# Tuning a minibinder against a Marinomonas CI repressor

The target is the CI repressor from Marinomonas, or possibly one domain of it. The site is a mostly polar surface of helices and adjoining loops, and the binder is a 92-residue miniprotein.

Target sequence: MSAIAKAVEVVGSQTGLAKILGVNQSHVWNWLHIHHRCPAKYIRLTALATKGEVSETELLIDHEIARQ

Starting binder: SLSLREALGIIASKEDFVTKKATREVEKNAEKFEKGEISAEELQDKVNETLDKDQKEGGEGGSLAADRRLDRLLNSLDSTIMAYDRKKKANQ

A model of the two together, with the target as the first chain:
């Protein structure tokens, strides 16, 4: 399971995460299903939204996995 | 096979919390995408805006249950939009 997927699960919804980050839910859907990673711009805010349950490091590692 | 307008209309119309006005707006924007007037990403954004506004005007929104219900609907709509876009690009 990707770190971005874990982050959505911790927050409770894609819509909930999107509201916290100030983006449309469709952006979070694309991160989950198309890119399989949180964009670097939003990594820190996403980690904060999970209250640290998903770290910035975990979110950054998604980028390495997505390259494979 | 269904057009994107027909597919999105069916998906949205199945939900009791979605107004007919919102369903028509989703269909209208799907037609714009089919005509090449907006991108798949712009269609996703417009669908999200339409349903979010519809939910606020209906007096719901902001609860975890309402957000999860909207997620399920938007997951269906978003996956349908992107599947159609992939087929369209593969045929070019």
């Amino acid at each position: 399971m990707s770190a971005i997927a874990k982050a959505v699960e911790v927050v409770g919804s894609q819509t909930g995460l999107a509201k916290i980050l100030g983006v449309n839910q469709s952006h979070v859907w694309n991160w989950l299903h198309i890119h399989h990673r949180c964009p670097a711009k939003y990594i820190r805010l996403t980690a904060l939204a999970t209250k640290g349950e998903v770290s910035e490091t975990e979110l950054l590692i998604d980028h390495e996995i997505a390259r494979q | 096979s269904l057009s994107l307008r027909e597919a999105l209309g069916i998906i949205a119309s199945k939900e009791d919390f979605v107004t007919k006005k919102a369903t028509r707006e989703v269909e209208k924007n799907a037609e714009k995408f089919e005509k090449g007037e907006i991108s798949a990403e712009e269609l996703q954004d417009k669908v999200n805006e339409t349903l979010d506004k519809d939910q606020k005007e209906g007096g719901e929104g902001g609860s975890l249950a309402a957000d999860r219900r909207l997620d399920r609907l938007l997951n269906s709509l978003d996956s349908t939009i992107m599947a159609y876009d992939r087929k369209k690009k593969a045929n070019q």

On the target, loop residues G12 and S13 lead into helical Q14 and T15, and loop residue N24 leads into a helical stretch bearing Q25, S26, H27, W29, N30 and H33. The binder meets them with helices 3 and 4. Nothing here has been assayed: all structures and effects on binding are computed predictions.

## Round 1: N48→S

Binder N48, on helix 3, rests against target N24 and Q25. The N48→S variant is a keeper, predicted to bind the target far better. Serine hydrogen-bonds to target N24, while binder Q44 loses its packing against target S26. The shorter side chain probably fits this spot more easily while still offering a polar group.

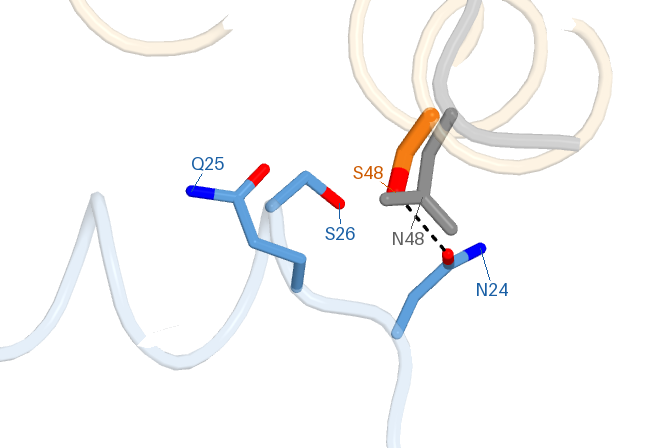
Binder N48→S beside target N24, Q25 and S26, with the old side chain gray, the new one orange and target residues blue. Here and below, any dashes link polar atoms that lie close in one sampled model; the text goes by what most predictions agree on, which may be fewer bonds.

## Round 2: L64→F + D67→Y

On binder helix 4, L64 touches target G12, while D67 lies against target T15 and forms a salt bridge with target K19. Built from the best design so far, this variant is predicted to be much the weaker binder, and is dropped. The model cannot place it reliably. Aromatic bulk or the removal of the acid could be responsible, but the mutations cannot be separated.

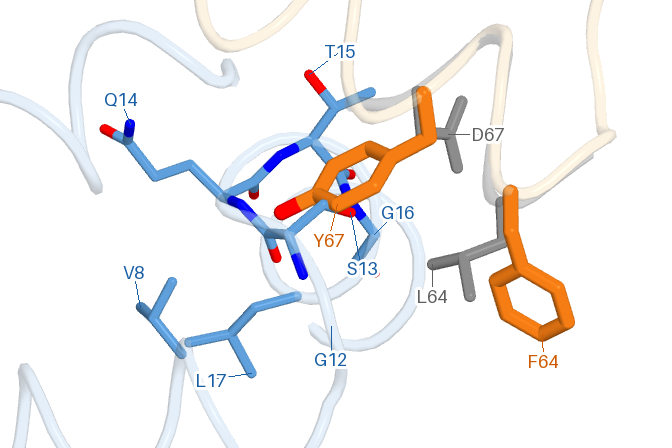
Binder L64→F + D67→Y, laid onto the earlier design's pose, with target V8 and G12 through L17.

## Round 3: D52→Q

Binder D52, on helix 3, only grazes target K19. By the model's reckoning, D52→Q gives a stronger binder than the best design so far, and it is carried forward. Q52 settles against target T15, while binder D67 loses its contacts with target T15 and K19. Binder S48 and D78 gain hydrogen bonds to target Q25, and binder D45 gains packing against target N24. The benefit may come from removing the aspartate as much as from adding the glutamine.

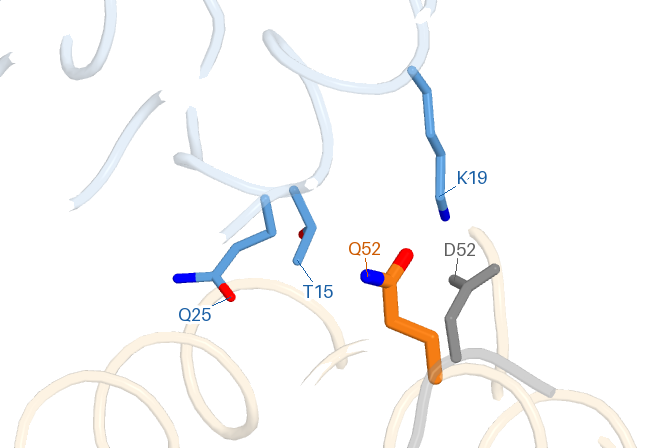
Binder D52→Q with target T15, K19 and Q25.

## Round 4: S63→T + D78→E

Binder S63 sits in a loop with no lasting target contact; D78, on helix 4, hydrogen-bonds to target Q25 and leans on target W29. The computed verdict on the pair is an improved binder, and both mutations stay. T63 likewise finds no steady partner, E78 keeps the aspartate's contacts, and binder D45 loses its packing against target N24. A longer side chain at 78 may reach its partners more comfortably, though neither mutation is tested alone.

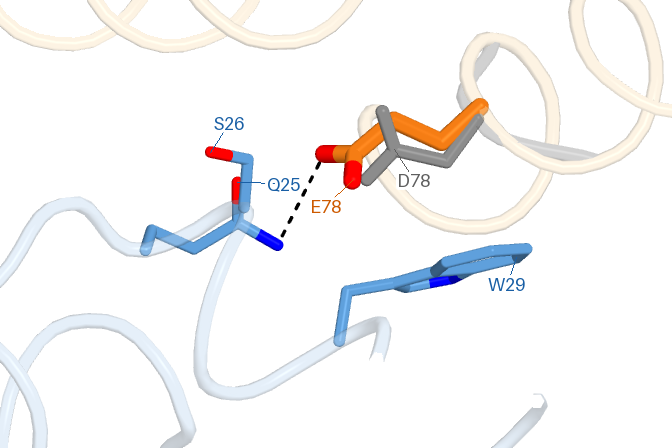
Binder D78→E with target Q25, S26 and W29.

## Round 5: S48→E + R68→E

Binder S48 hydrogen-bonds to target N24 and Q25, and binder R68, on helix 4, to the backbone of target G12. Under these two mutations, the interface is expected to become far weaker, so neither is kept. No trustworthy binding arrangement emerges. Glutamate may be too large at 48, and it cannot donate a hydrogen bond as arginine does at 68; either could be enough.

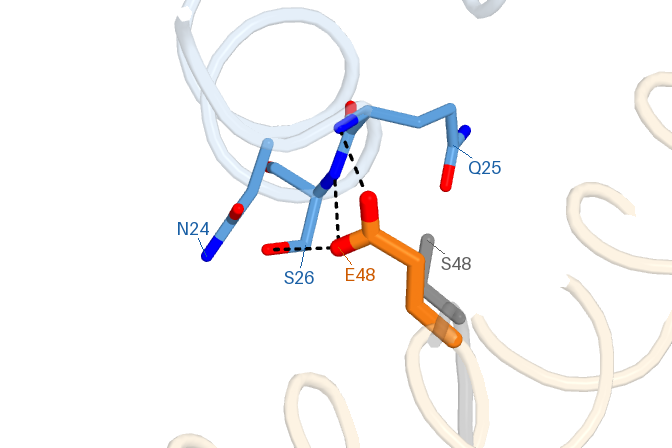
Binder S48→E with target N24, Q25 and S26.

## Round 6: R68→D + S79→Y

Binder R68 holds the backbone of target G12, and S79, further along helix 4, touches target W29. In the model, the pair appears to impair binding severely and is discarded. Y79 still meets target W29, but D68 has no stable contact, and binder L64 comes away from target G12. Losing hold of that loop is a plausible cause, although the tyrosine may contribute.

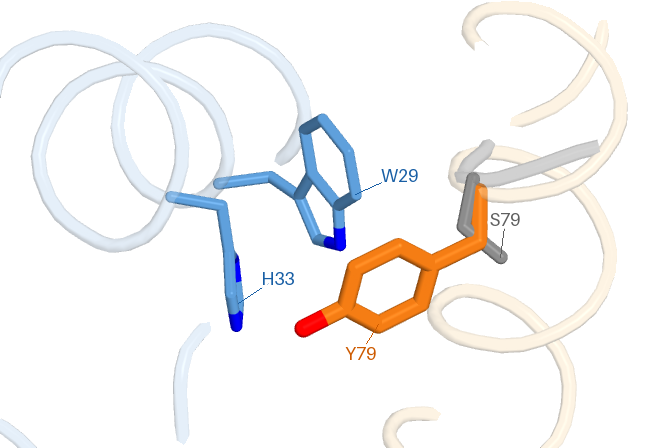
Binder S79→Y with target W29 and H33.

## Round 7: N75→W

Binder N75, on helix 4, hydrogen-bonds to target Q14 and W29. The N75→W variant is one to drop, predicted to bind far worse. Tryptophan lies against target W29 and H33 but makes neither hydrogen bond. The small amide links the two helical parts of the site, and aromatic contact seems a poor substitute.

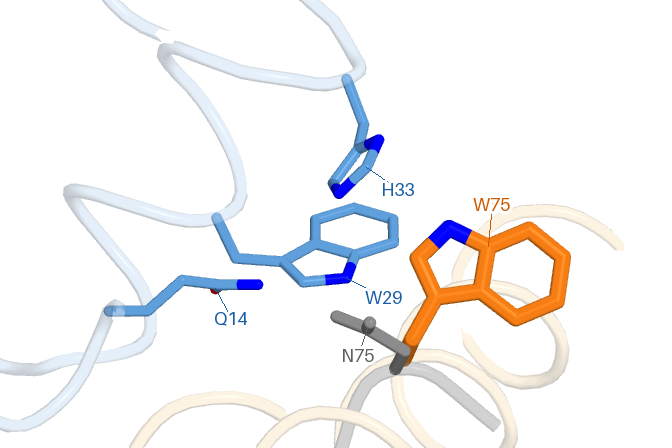
Binder N75→W with target Q14, W29 and H33.

## Round 8: D71→Q + M82→I

On binder helix 4, D71 nestles against target S13 and Q14 and hydrogen-bonds to the backbone of target Q14 and T15, while M82 contacts target W29. Made from the best design so far, this variant is modelled as a far weaker binder and is set aside. Its placement on the target is uncertain. Aspartate suits the exposed backbone NH groups at the start of a helix, so its loss is suspect, but the branched isoleucine may also cost something.

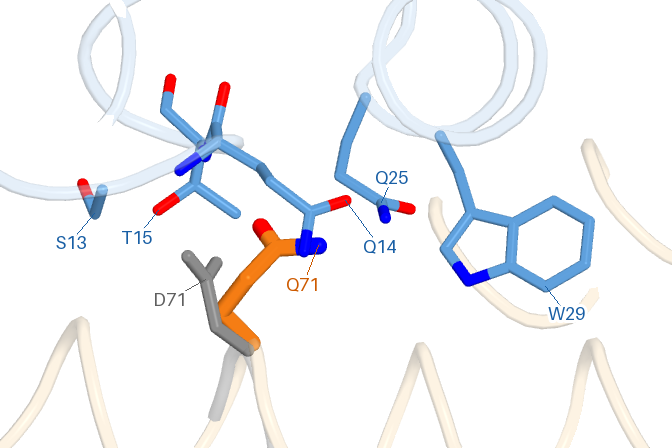
Binder D71→Q, laid onto the earlier design's pose, with target S13, Q14, T15, Q25 and W29.

## Round 9: D71→H

Here binder D71, the partner of the target backbone at Q14 and T15, changes alone. The model reckons D71→H a much weaker binder than the best design so far, and aspartate stays. Again there is no dependable complex to inspect. Histidine is bulkier and lacks the negative charge, which supports the idea that this end of the target helix favors a compact carboxylate.

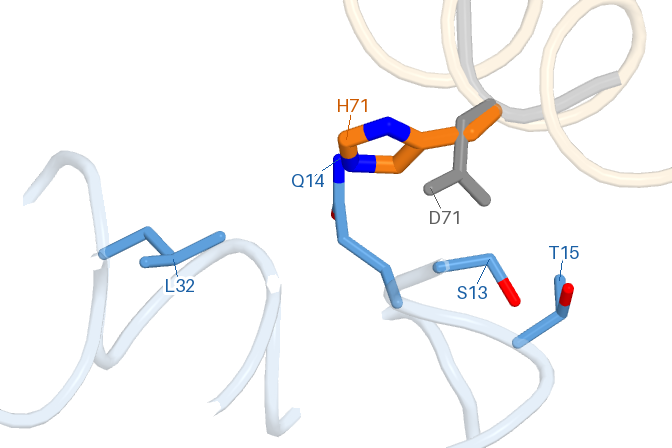
Binder D71→H, laid onto the earlier design's pose, with target S13, Q14, T15 and L32.

## Round 10: D45→S

Binder D45, on helix 3, hydrogen-bonds to target S26. For D45→S, the predicted verdict is an equivalent binder, and the mutation is not adopted. Serine only brushes target N24 and S26. The lost hydrogen bond seems to be worth little, perhaps because water replaces it easily.

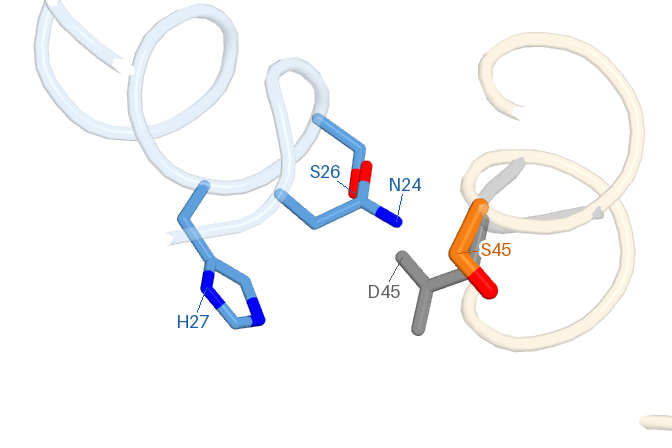
Binder D45→S with target N24, S26 and H27.

## Round 11: Q44→H

In the best design so far, Q44 on helix 3 touches target S26 and hydrogen-bonds to target N30. Under Q44→H, the interface is predicted to become much weaker, so glutamine remains. Histidine contacts target S26 and W29 but loses the bond to N30. Binder D45 and S48 gain contacts, while binder E49 loses a hydrogen bond to target N24 and binder S79 leaves target W29. The ring probably cannot copy the flexible amide's geometry and shifts its neighbors.

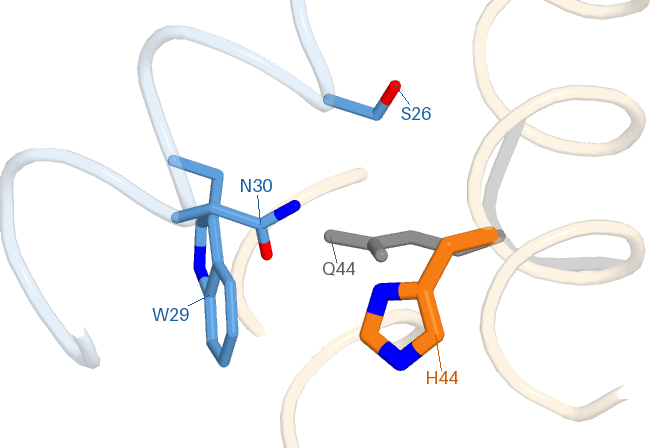
Binder Q44→H with target S26, W29 and N30.

## Round 12: R68→G

Binder R68, which hydrogen-bonds to the backbone of target G12, now changes by itself. R68→G appears to impair modelled binding greatly and is rejected. Glycine makes no persistent contact, binder L64 parts from target G12, and binder Q44 from target S26, although binder D71 and E78 gain contacts. The arginine likely secures the target loop, and its loss could account for rounds 5 and 6 too. Glycine may also loosen helix 4.

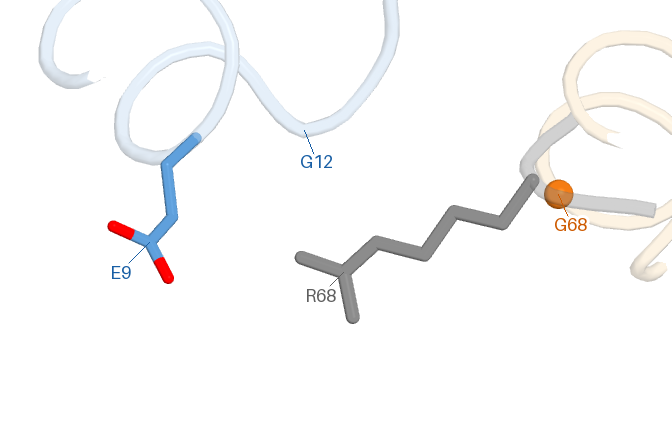
Binder R68→G with target E9 and G12.

## Round 13: S48→N

Binder S48, hydrogen-bonded to target N24 and Q25, returns to its starting identity. The S48→N variant is another to drop, with far worse predicted binding. Asparagine keeps both bonds and presses against target N24, Q25 and S26. Binder D67 and D71 gain contacts with target T15, but binder E49 loses its bond to target N24. Read with round 1, this suggests that the extra contact at 48 amounts to crowding.

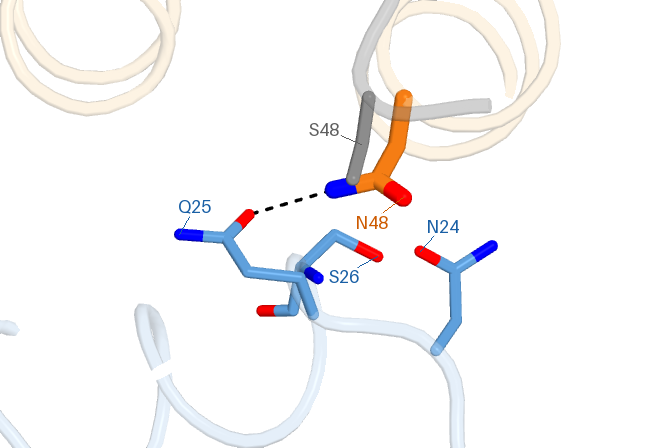
Binder S48→N with target N24, Q25 and S26.

## Round 14: E78→Q

Binder E78 hydrogen-bonds to target Q25 and rests on target W29. Built from the best design so far, the E78→Q variant is predicted to be neither stronger nor weaker, so glutamate stays. Glutamine keeps both contacts and adds one with target S26, amid small shifts elsewhere. Charge seems unimportant here, given a polar side chain of this length.

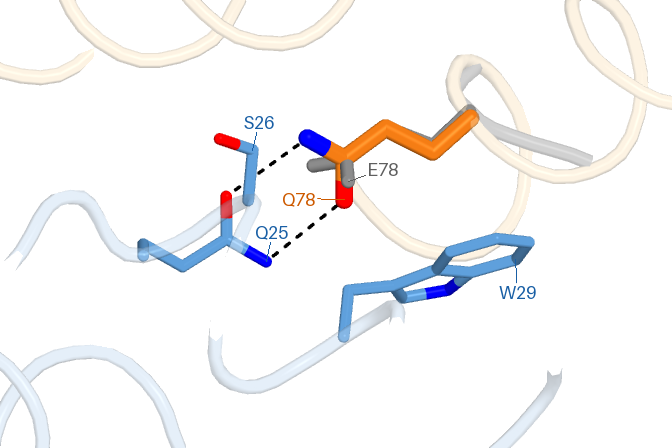
Binder E78→Q with target Q25, S26 and W29.

## Round 15: Q52→A

Binder Q52 lies against target T15. By the model's reckoning, the Q52→A variant binds about as well as the best design so far, which remains unchanged. Alanine has no steady target contact, but binder D67 and D71 pick up contacts with target T15, and binder D45 with target N24. Either these compensate, or the gain in round 3 comes mainly from removing the aspartate.

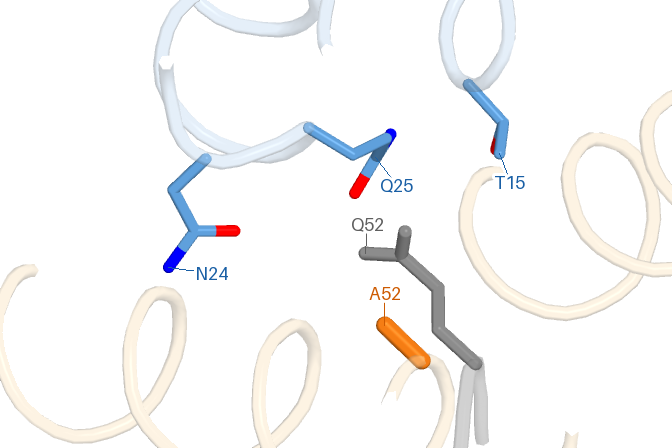
Binder Q52→A with target T15, N24 and Q25.

## Round 16: L70→F

Binder L70, on helix 4, makes only glancing contact with target T15. The computed verdict on L70→F is a greatly impaired binder, and leucine is retained. Phenylalanine is just as marginal at the interface, and binder D67, D71 and E78 even gain contacts. The contacts do not explain this result; the ring might disturb the binder's own packing.

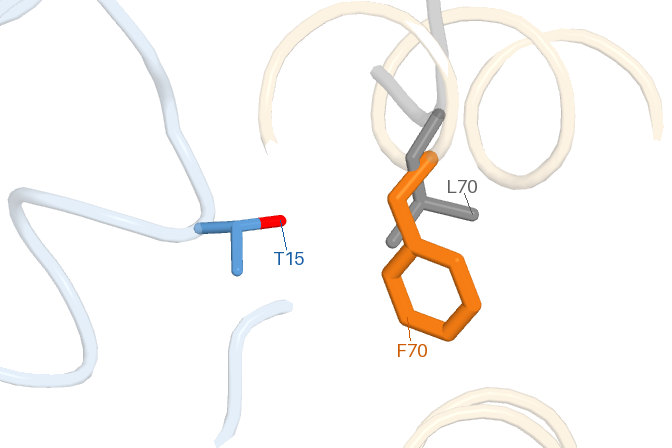
Binder L70→F with target T15.

## The resulting design and what the target wants

The overall best is the design from round 4, carrying N48→S + D52→Q + S63→T + D78→E. It is predicted to bind far better than the start, and its interface is modelled with confidence.

Final binder: SLSLREALGIIASKEDFVTKKATREVEKNAEKFEKGEISAEELQDKVSETLQKDQKEGGEGGTLAADRRLDRLLNSLESTIMAYDRKKKANQ

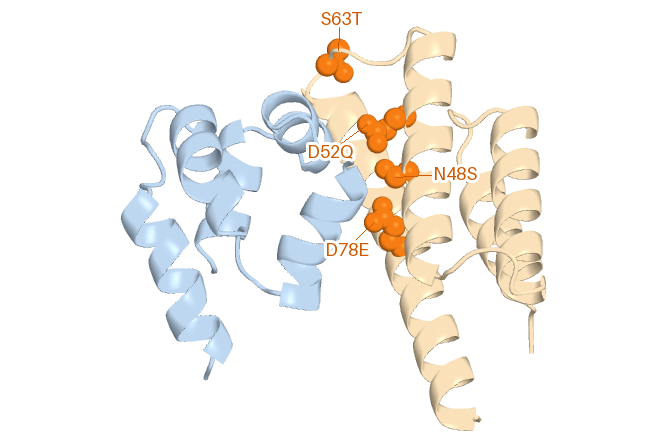
The whole final complex, with the target pale blue, the binder pale orange and side chains that differ from the start as orange spheres.

The predictions favor well-fitted polar side chains along two binder helices. On helix 4, they favor arginine at 68 for the backbone of target G12, aspartate at 71 for the backbone of target Q14 and T15, and asparagine at 75 to link target Q14 and W29. On helix 3, they favor glutamine at 44 for target N30 and a small serine at 48 against target N24 and Q25. Binder L64, L74, S79 and M82 supply the surrounding packing, though none is tested alone.

Other binder positions look more forgiving: 78 takes glutamate or glutamine, 45 takes aspartate or serine, and 52 takes glutamine or alanine in preference to aspartate. The predictions argue against enlarging 48 or giving up the hydrogen bonds to the target backbone. They also discourage new aromatic rings at the positions tried, since every variant carrying one, alone or with another mutation, is predicted to bind far worse.